Antibody Fv variants against a protein adenylyltransferase

Target protein adenylyltransferase: MDALSLLREHEPELKKRFSVAKIGIFGSFSRREERLDSDVDILVTFQEGKKTFDNFMGTKFYLEDLFQRKVDLVTDAALKPLIREPILQEVVYA

Starting Fv, numbered sequentially along each chain: VH: QVQLVQSGAEVKKPGASVKVSCKASGYTFTRHAINWVRQAPGQGLEWMGEIQTGVGYTYYDEKFQGRVTMTRDTSISTAYMELSRLRSDDTAVYYCARSTGHILGSLGYWGQGTTVTVSS VL: DIQMTQSPSFLSASVGDRVTITCRASQSISSNLAWYQQKPEKAPKRLIYKASKLDSGVPSRFSGSGSGTEFTLTISSLQPEDFATYYCQQRYNSTATFGQGTKLEIK

Folding the sequences together gives this model.
């Protein structure tokens, strides 16, 4: 599975349906070190005022269906201070 | 064995609402969306929308936005579709169907259909 | 919105014939296409998903092919129970768009 290619292909739908502003891959998939059962780590930012439960869960479900594996969906605001900068340096945006 | 069993036929007047139920069995109800598809007499299949039954996330086709409401009751594994402000061209057979994914995928299991007649 | 166009809309054929039905998408949908069979007064039945994968219990005379924008359903040797209406359906994006259908009748 080429997770980045799939993410880029579907980004327009994510923006339209769930009001995604930016979306990217980090973790093992961004480093091409993923195992057969690796979760996909996704960093997302929603448009102003559009960070809702429906948009978050809809994005998560869409990507899990797309990748056929568990997705760890994280917002920018949910990044803990100590791990924030390493993740932001690693992330590959769609 | 997956089964979707729908409520019985309905006859309605223009301007009324109809609510069709779809009782699911044989699988984990909350892991799959229930889609609603209708078919007017002699016509093709028309997708209306879906509800992800676990969290209640809905997505409606633009044509039905504002007239359709999809809900569910997880305690009885039942999905509902309500269509308001009925008009004669809403006469159709209404199907529920289960998607393979949470909100994506094709429709592998279908209810038997519910005939809704809107007579003017 | 993604539009799905089937051809032909109507097909007359005899038992034993090889028939082909096509479905075209207005944009690439990769392999996110399913085929359904519907008999009169019955719910649709999924035959094929992911463009080419046979659903459980579907006879091997049914096959699907294609990717991108053009897809085909083939019945290699038509049987009496195959006379029905056939629909393609895309699920590349959030909407589930059906083609207009192909009615297959006995000649």
């Amino acid at each position: 599975m080429d997770a980045l290619s799939l993410l880029r292909e579907h980004e327009p739908e994510l923006k339209k349906r769930f009001s995604v502003a930016k979306i990217g891959i980090f973790g093992s998939f961004s480093r091409r070190e993923e195992r057969l059962d690796s979760d996909v780590d996704i960093l997302v930012t929603f448009q102003e005022g559009k960070k809702t439960f429906d948009n978050f869960m809809g994005t998560k479900f869409y990507l899990e269906d797309l990748f056929q594996r568990k997705v760890d969906l994280v917002t920018d605001a949910a990044l803990k201070p100590l791990i924030r900068e390493p993740i932001l340096q690693e992330v590959v945006y769609a | 064995q997956v089964q979707l069993v729908q409520s019985g036929a309905e006859v309605k007047k223009p301007g009324a609402s109809v609510k069709v139920s779809c009782k699911a069995s044989g699988y984990t109800f909350t892991r799959h969306a229930i889609n609603w598809v209708r078919q007017a007499p002699g016509q093709g299949l028309e997708w209306m929308g879906e509800i992800q039954t676990g969290v209640g996330y809905t997505y409606y086709d633009e044509k039905f936005q504002g007239r359709v409401t999809m809900t569910r009751d997880t305690s009885i594994s039942t999905a509902y579709m309500e269509l308001s402000r009925l008009r004669s061209d809403d006469t159709a057979v209404y199907y529920c169907a289960r998607s393979t994914g949470h909100i994506l995928g094709s429709l592998g299991y279908w209810g038997q259909g519910t005939t809704v007649t809107v007579s003017s | 919105d993604i539009q799905m166009t089937q051809s032909p809309s109507f097909l007359s054929a005899s038992v034993g014939d090889r028939v082909t039905i096509t479905c075209r998408a207005s944009q690439s949908i990769s392999s996110n296409l399913a085929w359904y069979q519907q008999k009169p007064e019955k719910a649709p039945k999924r035959l094929i998903y992911k463009a080419s994968k046979l659903d459980s219990g579907v006879p091997s005379r049914f096959s699907g092919s294609g990717s991108g924008t053009e897809f085909t359903l083939t019945i290699s040797s038509l049987q009496p129970e195959d006379f029905a209406t056939y629909y393609c359906q895309q699920r590349y994006n959030s909407t589930a768009t059906f083609g207009q259908g192909t009615k297959l009748e006995i000649k």

Every structure and outcome here is a computed view of the interface, and none is a laboratory measurement.

1. Heavy Y59→E, heavy L104→V and light S94→F, Fv against the target: a predicted regression from the starting design, which remains the incumbent, or best design so far. In the incumbent, heavy Y59 rests on target R17, heavy L104 lies against target Y62 and D65, and light S94 hydrogen-bonds to target E13 and R17. The mutant cannot be placed reliably on the target. Phenylalanine lacks serine's hydroxyl and valine has less reach than leucine, but the loss cannot be assigned to any one change.

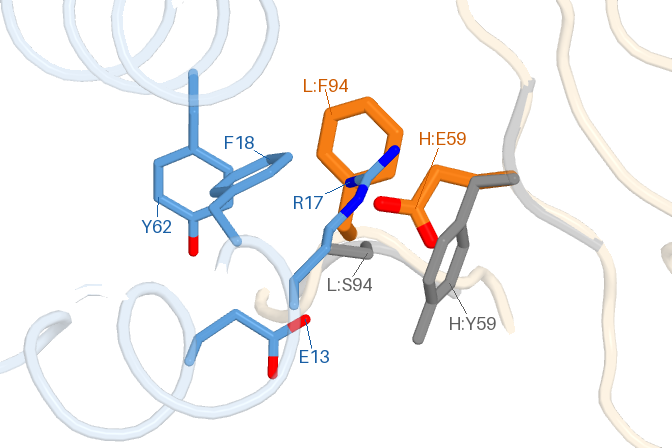
Light S94→F and heavy Y59→E laid onto the incumbent's pose near target E13, R17, F18 and Y62, with old side chains gray, new ones orange and target residues blue. Each close-up shows one of several predicted models, with close polar atoms joined by dashes; some don't hold up in repeat predictions, and the text doesn't count them.

2. Mutant heavy L104→S behaves in prediction as a severely compromised binder. This CDR-H3 leucine fits against target Y62 and D65 while its backbone hydrogen-bonds to D65, and with serine no dependable pose emerges. Serine could in principle make the same backbone bond, so the likely cost is the missing nonpolar bulk against the target helix. Leucine stays.

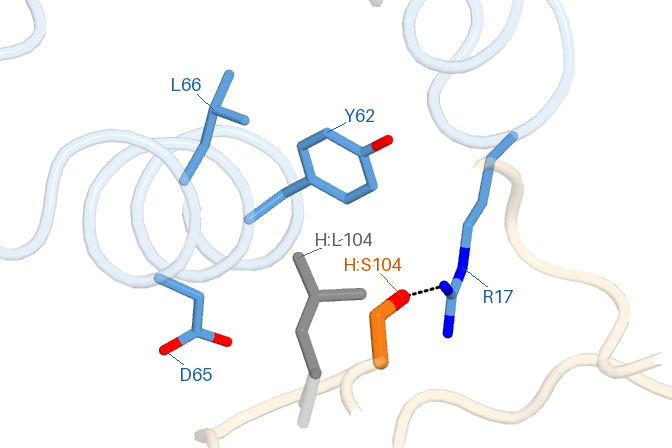
Heavy L104→S with target R17, Y62, D65 and L66.

3. Mutant heavy Y59→N, modelled against the target: about the same affinity as the incumbent. The CDR-H2 tyrosine leans on target R17, whereas the shorter asparagine only grazes it. The ring therefore seems dispensable, perhaps because heavy E50, heavy Y57 and light S94 also engage that arginine. The change is not kept at this step.

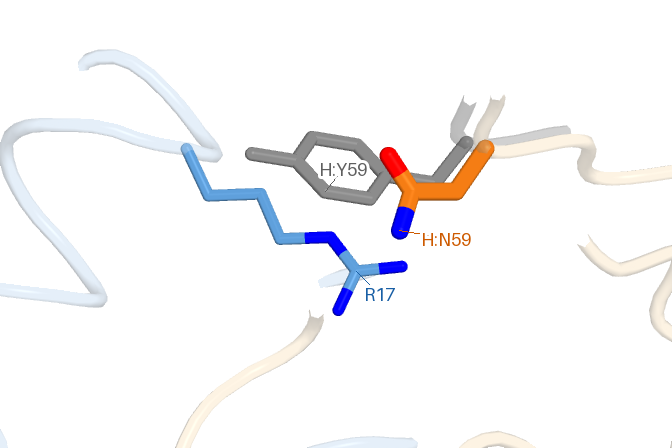
Heavy Y59→N beside target R17.

4. The combination of heavy Y57→D, heavy H102→L and light Y92→N sharply reduces predicted affinity for the target. In the incumbent, heavy Y57 hydrogen-bonds to target R17 and lies against R17, F18 and D54. Heavy H102 meets target F61, and light Y92 covers target E9 and H10, with a hydrogen bond to E9. The mutant has no trustworthy placement and is dropped. Replacing these rings plausibly removes packing surface, and the new aspartate may be repelled by target D54, but the effects are not separated.

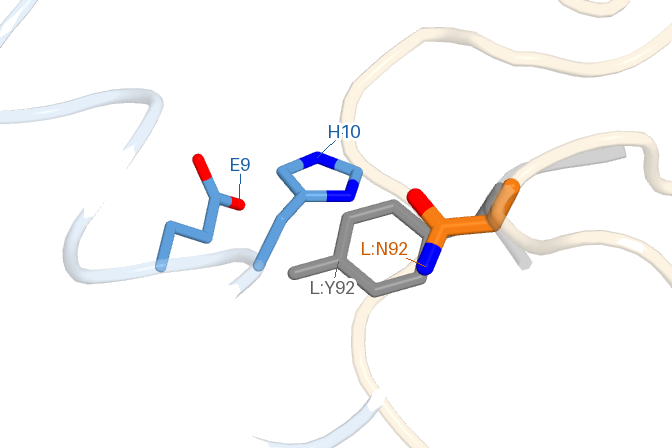
Light Y92→N laid onto the incumbent's pose, with target E9 and H10.

5. What heavy L104→R does to predicted binding, relative to the incumbent, is reduce it. Leucine's fit against target Y62 and D65 gives way to an uncertain pose, so there is no evidence that arginine pairs with the nearby aspartate. The loss is smaller than with serine, possibly because arginine's long aliphatic stem replaces some of the leucine's bulk. Leucine again stays.

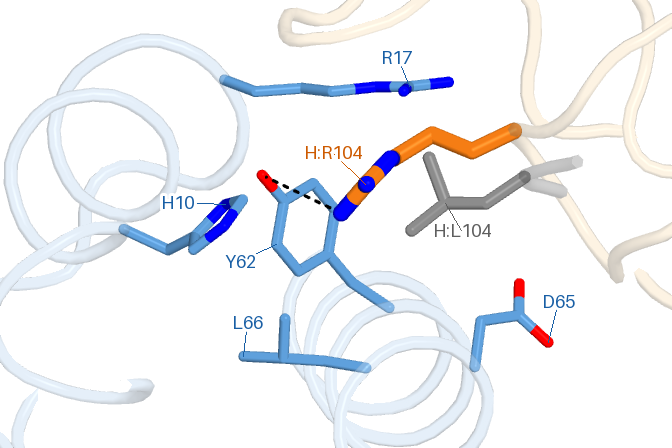
Heavy L104→R with target H10, R17, Y62, D65 and L66.

6. Binding is computed for light S30→H, and the change helps. Serine at this CDR-L1 position hardly reaches target E9, while histidine hydrogen-bonds to it. A longer side chain with a ring NH probably suits the distance to this carboxylate. Elsewhere, heavy Y57 loses its packing against target D54. The mutant becomes the incumbent.

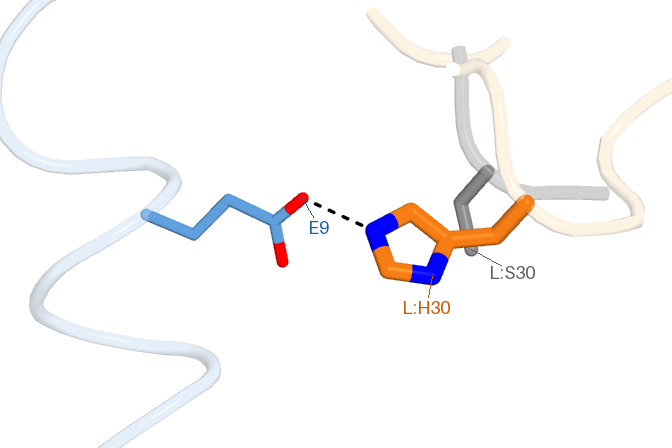
Light S30→H beside target E9.

7. Heavy Y59→N, now in the Fv carrying light H30: a predicted improvement on the incumbent. As before, asparagine gives up the tyrosine's packing and only brushes target R17. This time heavy Y57 gains a hydrogen bond to target N55 and heavy L104 gains contact with target L66, while heavy Q52 comes away from target F61. Since the same change is neutral in mutant 3, the benefit seems to depend on the background and may come from a small resettling of the interface. Heavy N59 is carried forward.

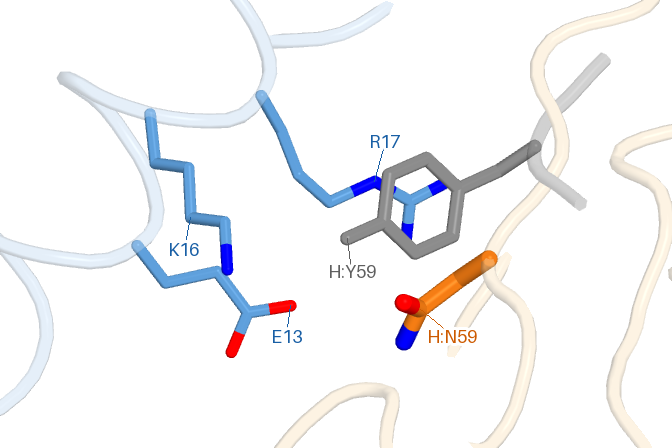
Heavy Y59→N with target E13, K16 and R17.

8. Mutant heavy G56→A is predicted to behave much like the incumbent. Neither glycine nor alanine at this CDR-H2 position keeps a lasting contact with the target. The loop apparently accommodates the added methyl group without gaining anything from it, and glycine is retained.

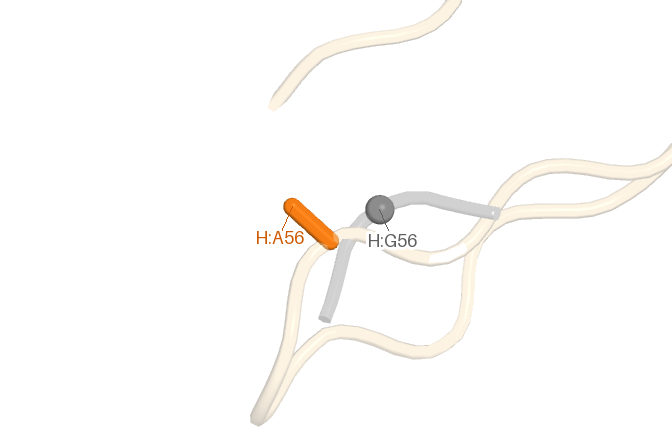
Heavy G56→A, with no target residue close enough to be drawn.

9. Mutant heavy R31→K, modelled against the target: a loss in affinity. Neither side chain at this CDR-H1 position touches the target consistently, and both are positively charged, so local contacts do not explain the result. Elsewhere, heavy Y57 loses its hydrogen bond to target N55, heavy L104 leaves target L66, and light S94 loses its backbone bond to target E13, while heavy Q52 returns to target F61. This largely reverses the shifts of mutant 7 and suggests an indirect effect on how the Fv sits. Arginine stays.

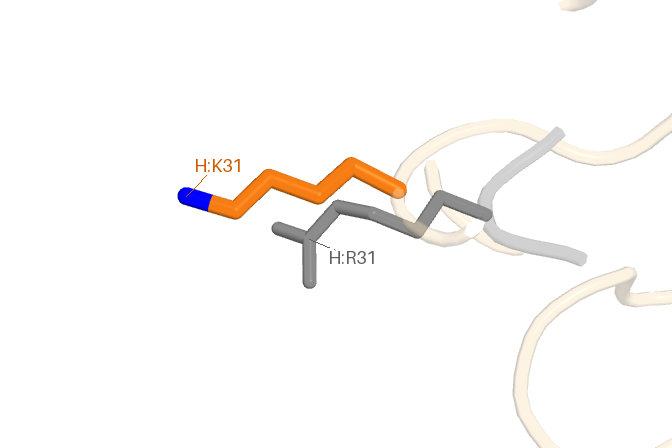
Heavy R31→K, with no target residue near enough to appear.

10. The combination of heavy H102→W, heavy I103→V and light Y92→H greatly enhances predicted affinity for the target. In CDR-H3, tryptophan keeps the histidine's contact with target F61 and extends it onto D65, while valine lies against target Y62 as isoleucine does. Both positions keep their backbone hydrogen bonds to D65. In CDR-L3, light H92 trades the tyrosine's hydrogen bond to target E9 and packing against target H10 for a backbone hydrogen bond to H10. Heavy Q52 also gains a hydrogen bond to target R17, and heavy Y57 settles against target N55. The broad indole is a plausible match for this aromatic stretch of helix, but no mutant isolates its contribution. All three changes pass into the new incumbent.

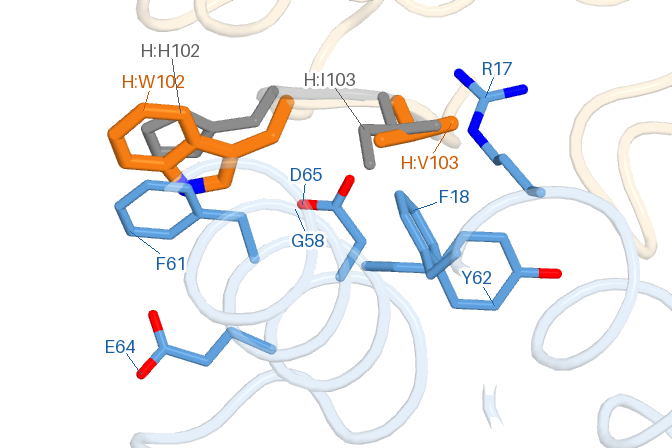
Heavy H102→W and heavy I103→V among target residues including G58, F61, Y62, E64 and D65.

11. What heavy Q52→D, heavy L104→N and light S94→G do to predicted binding is reduce it drastically. In the incumbent, heavy Q52 hydrogen-bonds to target R17, heavy L104 sits against target Y62, D65 and L66, and light S94 bonds to target E13 through both side chain and backbone. The mutant finds no convincing pose and is set aside. A polar asparagine in place of leucine fits the earlier losses at heavy 104, though the missing serine hydroxyl or the shorter, charged residue at heavy 52 could matter too.

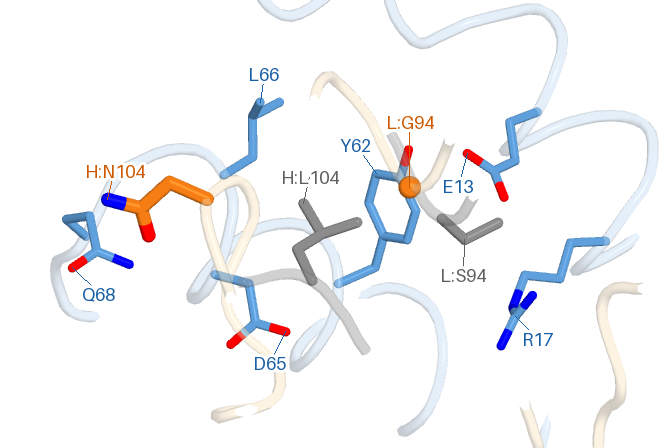
Heavy L104→N and light S94→G laid onto the incumbent's pose, with target E13, R17, Y62, D65, L66 and Q68.

12. Binding is computed for heavy E50→W, heavy V55→Y and heavy V103→D, which together hurt it badly. The incumbent has a salt bridge from heavy E50 to target R17, with heavy V55 against target D54 and G58 and heavy V103 against target Y62. The mutant's placement is too uncertain to read contacts from. Tryptophan cannot form the salt bridge, tyrosine may crowd the close approach to target G58, and aspartate brings a negative charge near target D65. Any of these could be responsible, and none is kept.

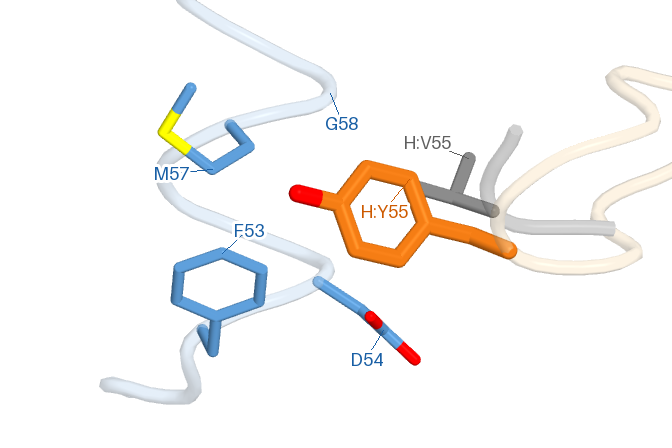
Heavy V55→Y laid onto the incumbent's pose, with target F53, D54, M57 and G58.

13. Heavy Y57→F, heavy N59→F and heavy L104→K, Fv against the target: a large predicted regression from the incumbent. No reliable complex is obtained. Phenylalanine at heavy 57 lacks the hydroxyl that presumably bonds to target N55, and at heavy 59 it restores a ring where asparagine only skims target E13 and R17. Lysine puts a charge where leucine meets target Y62, D65 and L66. That echoes the arginine of mutant 5, but the blame may be shared, and the incumbent stands.

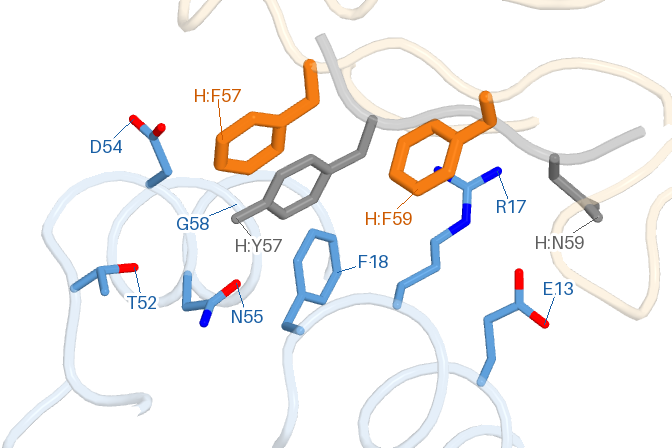
Heavy Y57→F and heavy N59→F among target residues including E13, R17, F18, D54 and N55.

14. Mutant light H30→Q behaves in prediction as a much weaker binder. Histidine rests on target L6 and hydrogen-bonds to target E9, whereas glutamine makes only glancing contact with L6 and loses the bond. CDR-H2 shifts as well: heavy Q52 swaps its bond to target R17 for contact with F61, heavy Y57 moves its hydrogen bond from target N55 to R17 and leaves D54, and heavy N59 settles onto target R17. Glutamine can also donate hydrogen bonds, so histidine's advantage probably lies in a rigid ring that both positions the donor and offers a packing surface. Histidine stays.

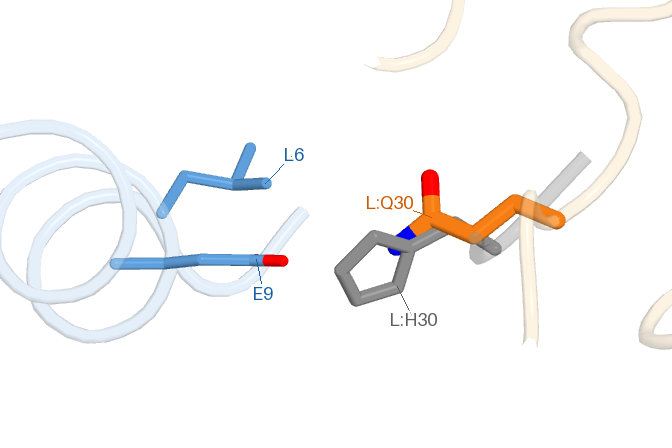
Light H30→Q with target L6 and E9.

15. Mutant heavy Y57→R, modelled against the target: a large loss in affinity. The tyrosine nestles among target R17, F18, D54 and N55 and hydrogen-bonds to N55, and with arginine the Fv has no well-defined position. The likely reasons are the loss of the aromatic ring and a positive charge placed beside target R17, which the nearby D54 apparently does not offset. Tyrosine is retained.

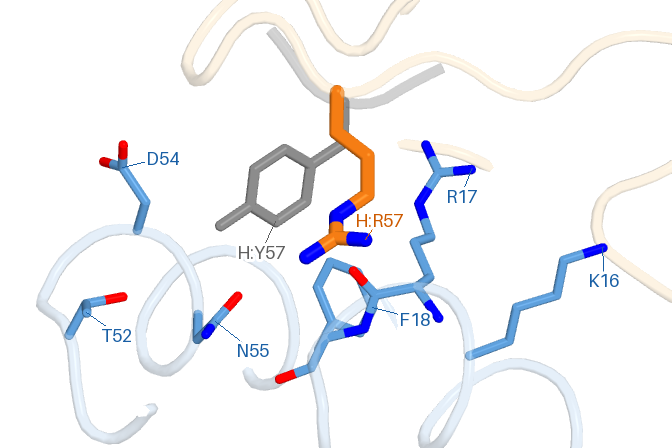
Heavy Y57→R laid onto the incumbent's pose, with target K16, R17, F18, T52, D54 and N55.

16. The heavy V103→R change strongly reduces predicted affinity for the target and is not kept. Valine tucks against target Y62 with its backbone bonded to target D65, while the arginine mutant yields no credible pose. Both isoleucine and valine are accommodated here, which suggests a site for a compact nonpolar side chain. Arginine may be too long for it, and may also be repelled by target R17.

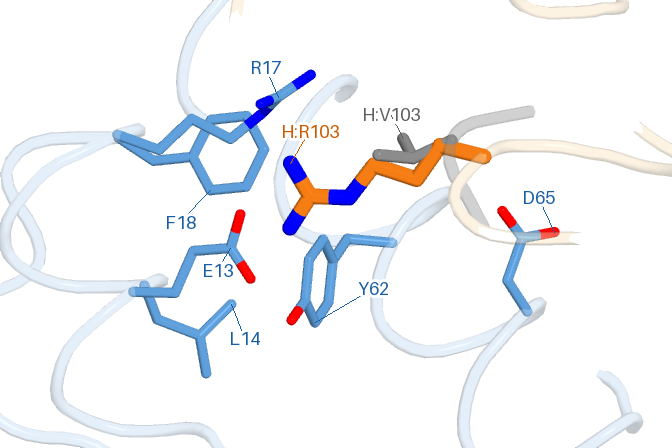
Heavy V103→R laid onto the incumbent's pose, with target E13, L14, R17, F18, Y62 and D65.

17. What heavy E50→Y, heavy Y57→R and light H30→W do to predicted binding is reduce it severely. They replace the salt-bridge partner of target R17, the ring lying against target R17 and F18, and the histidine bonded to target E9, and the resulting pose is unresolved. Heavy Y57→R causes a large loss by itself in mutant 15, so little can be concluded about the other two changes. The incumbent is unchanged.

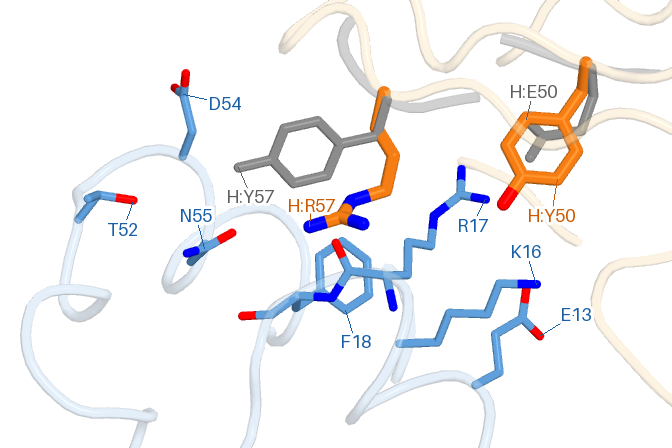
Heavy Y57→R and heavy E50→Y laid onto the incumbent's pose, with target residues including E13, R17, F18, D54 and N55.

The best design overall is mutant 10, which carries heavy Y59→N, H102→W and I103→V together with light S30→H and Y92→H. It is predicted to bind far better than the starting Fv, and its interface is modelled with confidence.

Final Fv: VH: QVQLVQSGAEVKKPGASVKVSCKASGYTFTRHAINWVRQAPGQGLEWMGEIQTGVGYTNYDEKFQGRVTMTRDTSISTAYMELSRLRSDDTAVYYCARSTGWVLGSLGYWGQGTTVTVSS VL: DIQMTQSPSFLSASVGDRVTITCRASQSIHSNLAWYQQKPEKAPKRLIYKASKLDSGVPSRFSGSGSGTEFTLTISSLQPEDFATYYCQQRHNSTATFGQGTKLEIK

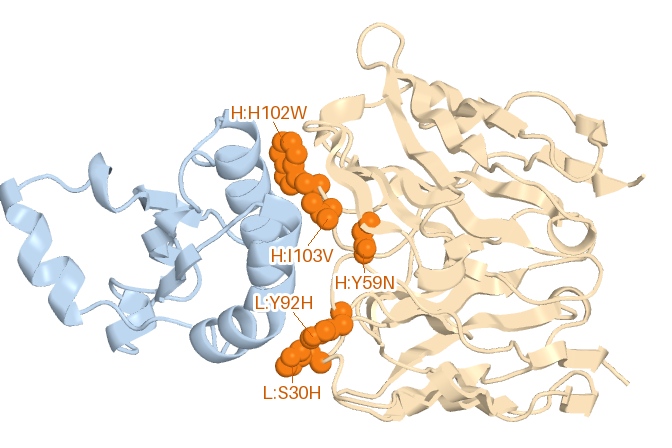
The whole final complex, with the target pale blue, the Fv pale orange and the side chains that differ from the start as orange spheres.

The predictions favor a binder whose CDR-H3 lies along the target helix bearing F61, Y62, D65 and L66, with the backbone of heavy 102 to 104 hydrogen-bonded to D65. The preferred side chains are nonpolar: a compact branched residue at heavy 103, leucine at heavy 104, and tryptophan at heavy 102, although tryptophan's benefit is seen only alongside other changes. Despite the acidic target D65, arginine is disfavored at heavy 103 and 104, as is a small polar serine at heavy 104.

Around target R17, the favored design uses glutamate at heavy 50 for a salt bridge, glutamine at heavy 52 for a hydrogen bond, and tyrosine at heavy 57 to span target R17, F18, D54 and N55. Heavy V55 sits close to target G58. Of these positions, only heavy 57 is tested alone, and arginine there should be avoided. Heavy 59 needs no ring, and heavy R31 is preferred to lysine even though it makes no lasting contact.

On the target's N-terminal helix, the predictions favor hydrogen-bonding partners from the light chain: histidine at light 30, rather than serine or glutamine, for target L6 and E9, and, on less direct evidence, light H92 for target H10 and light S94 for target E13. Overall, they favor meeting this target's acidic residues with well-placed hydrogen bonds while keeping new charges out of the positions that pack against F18 and Y62.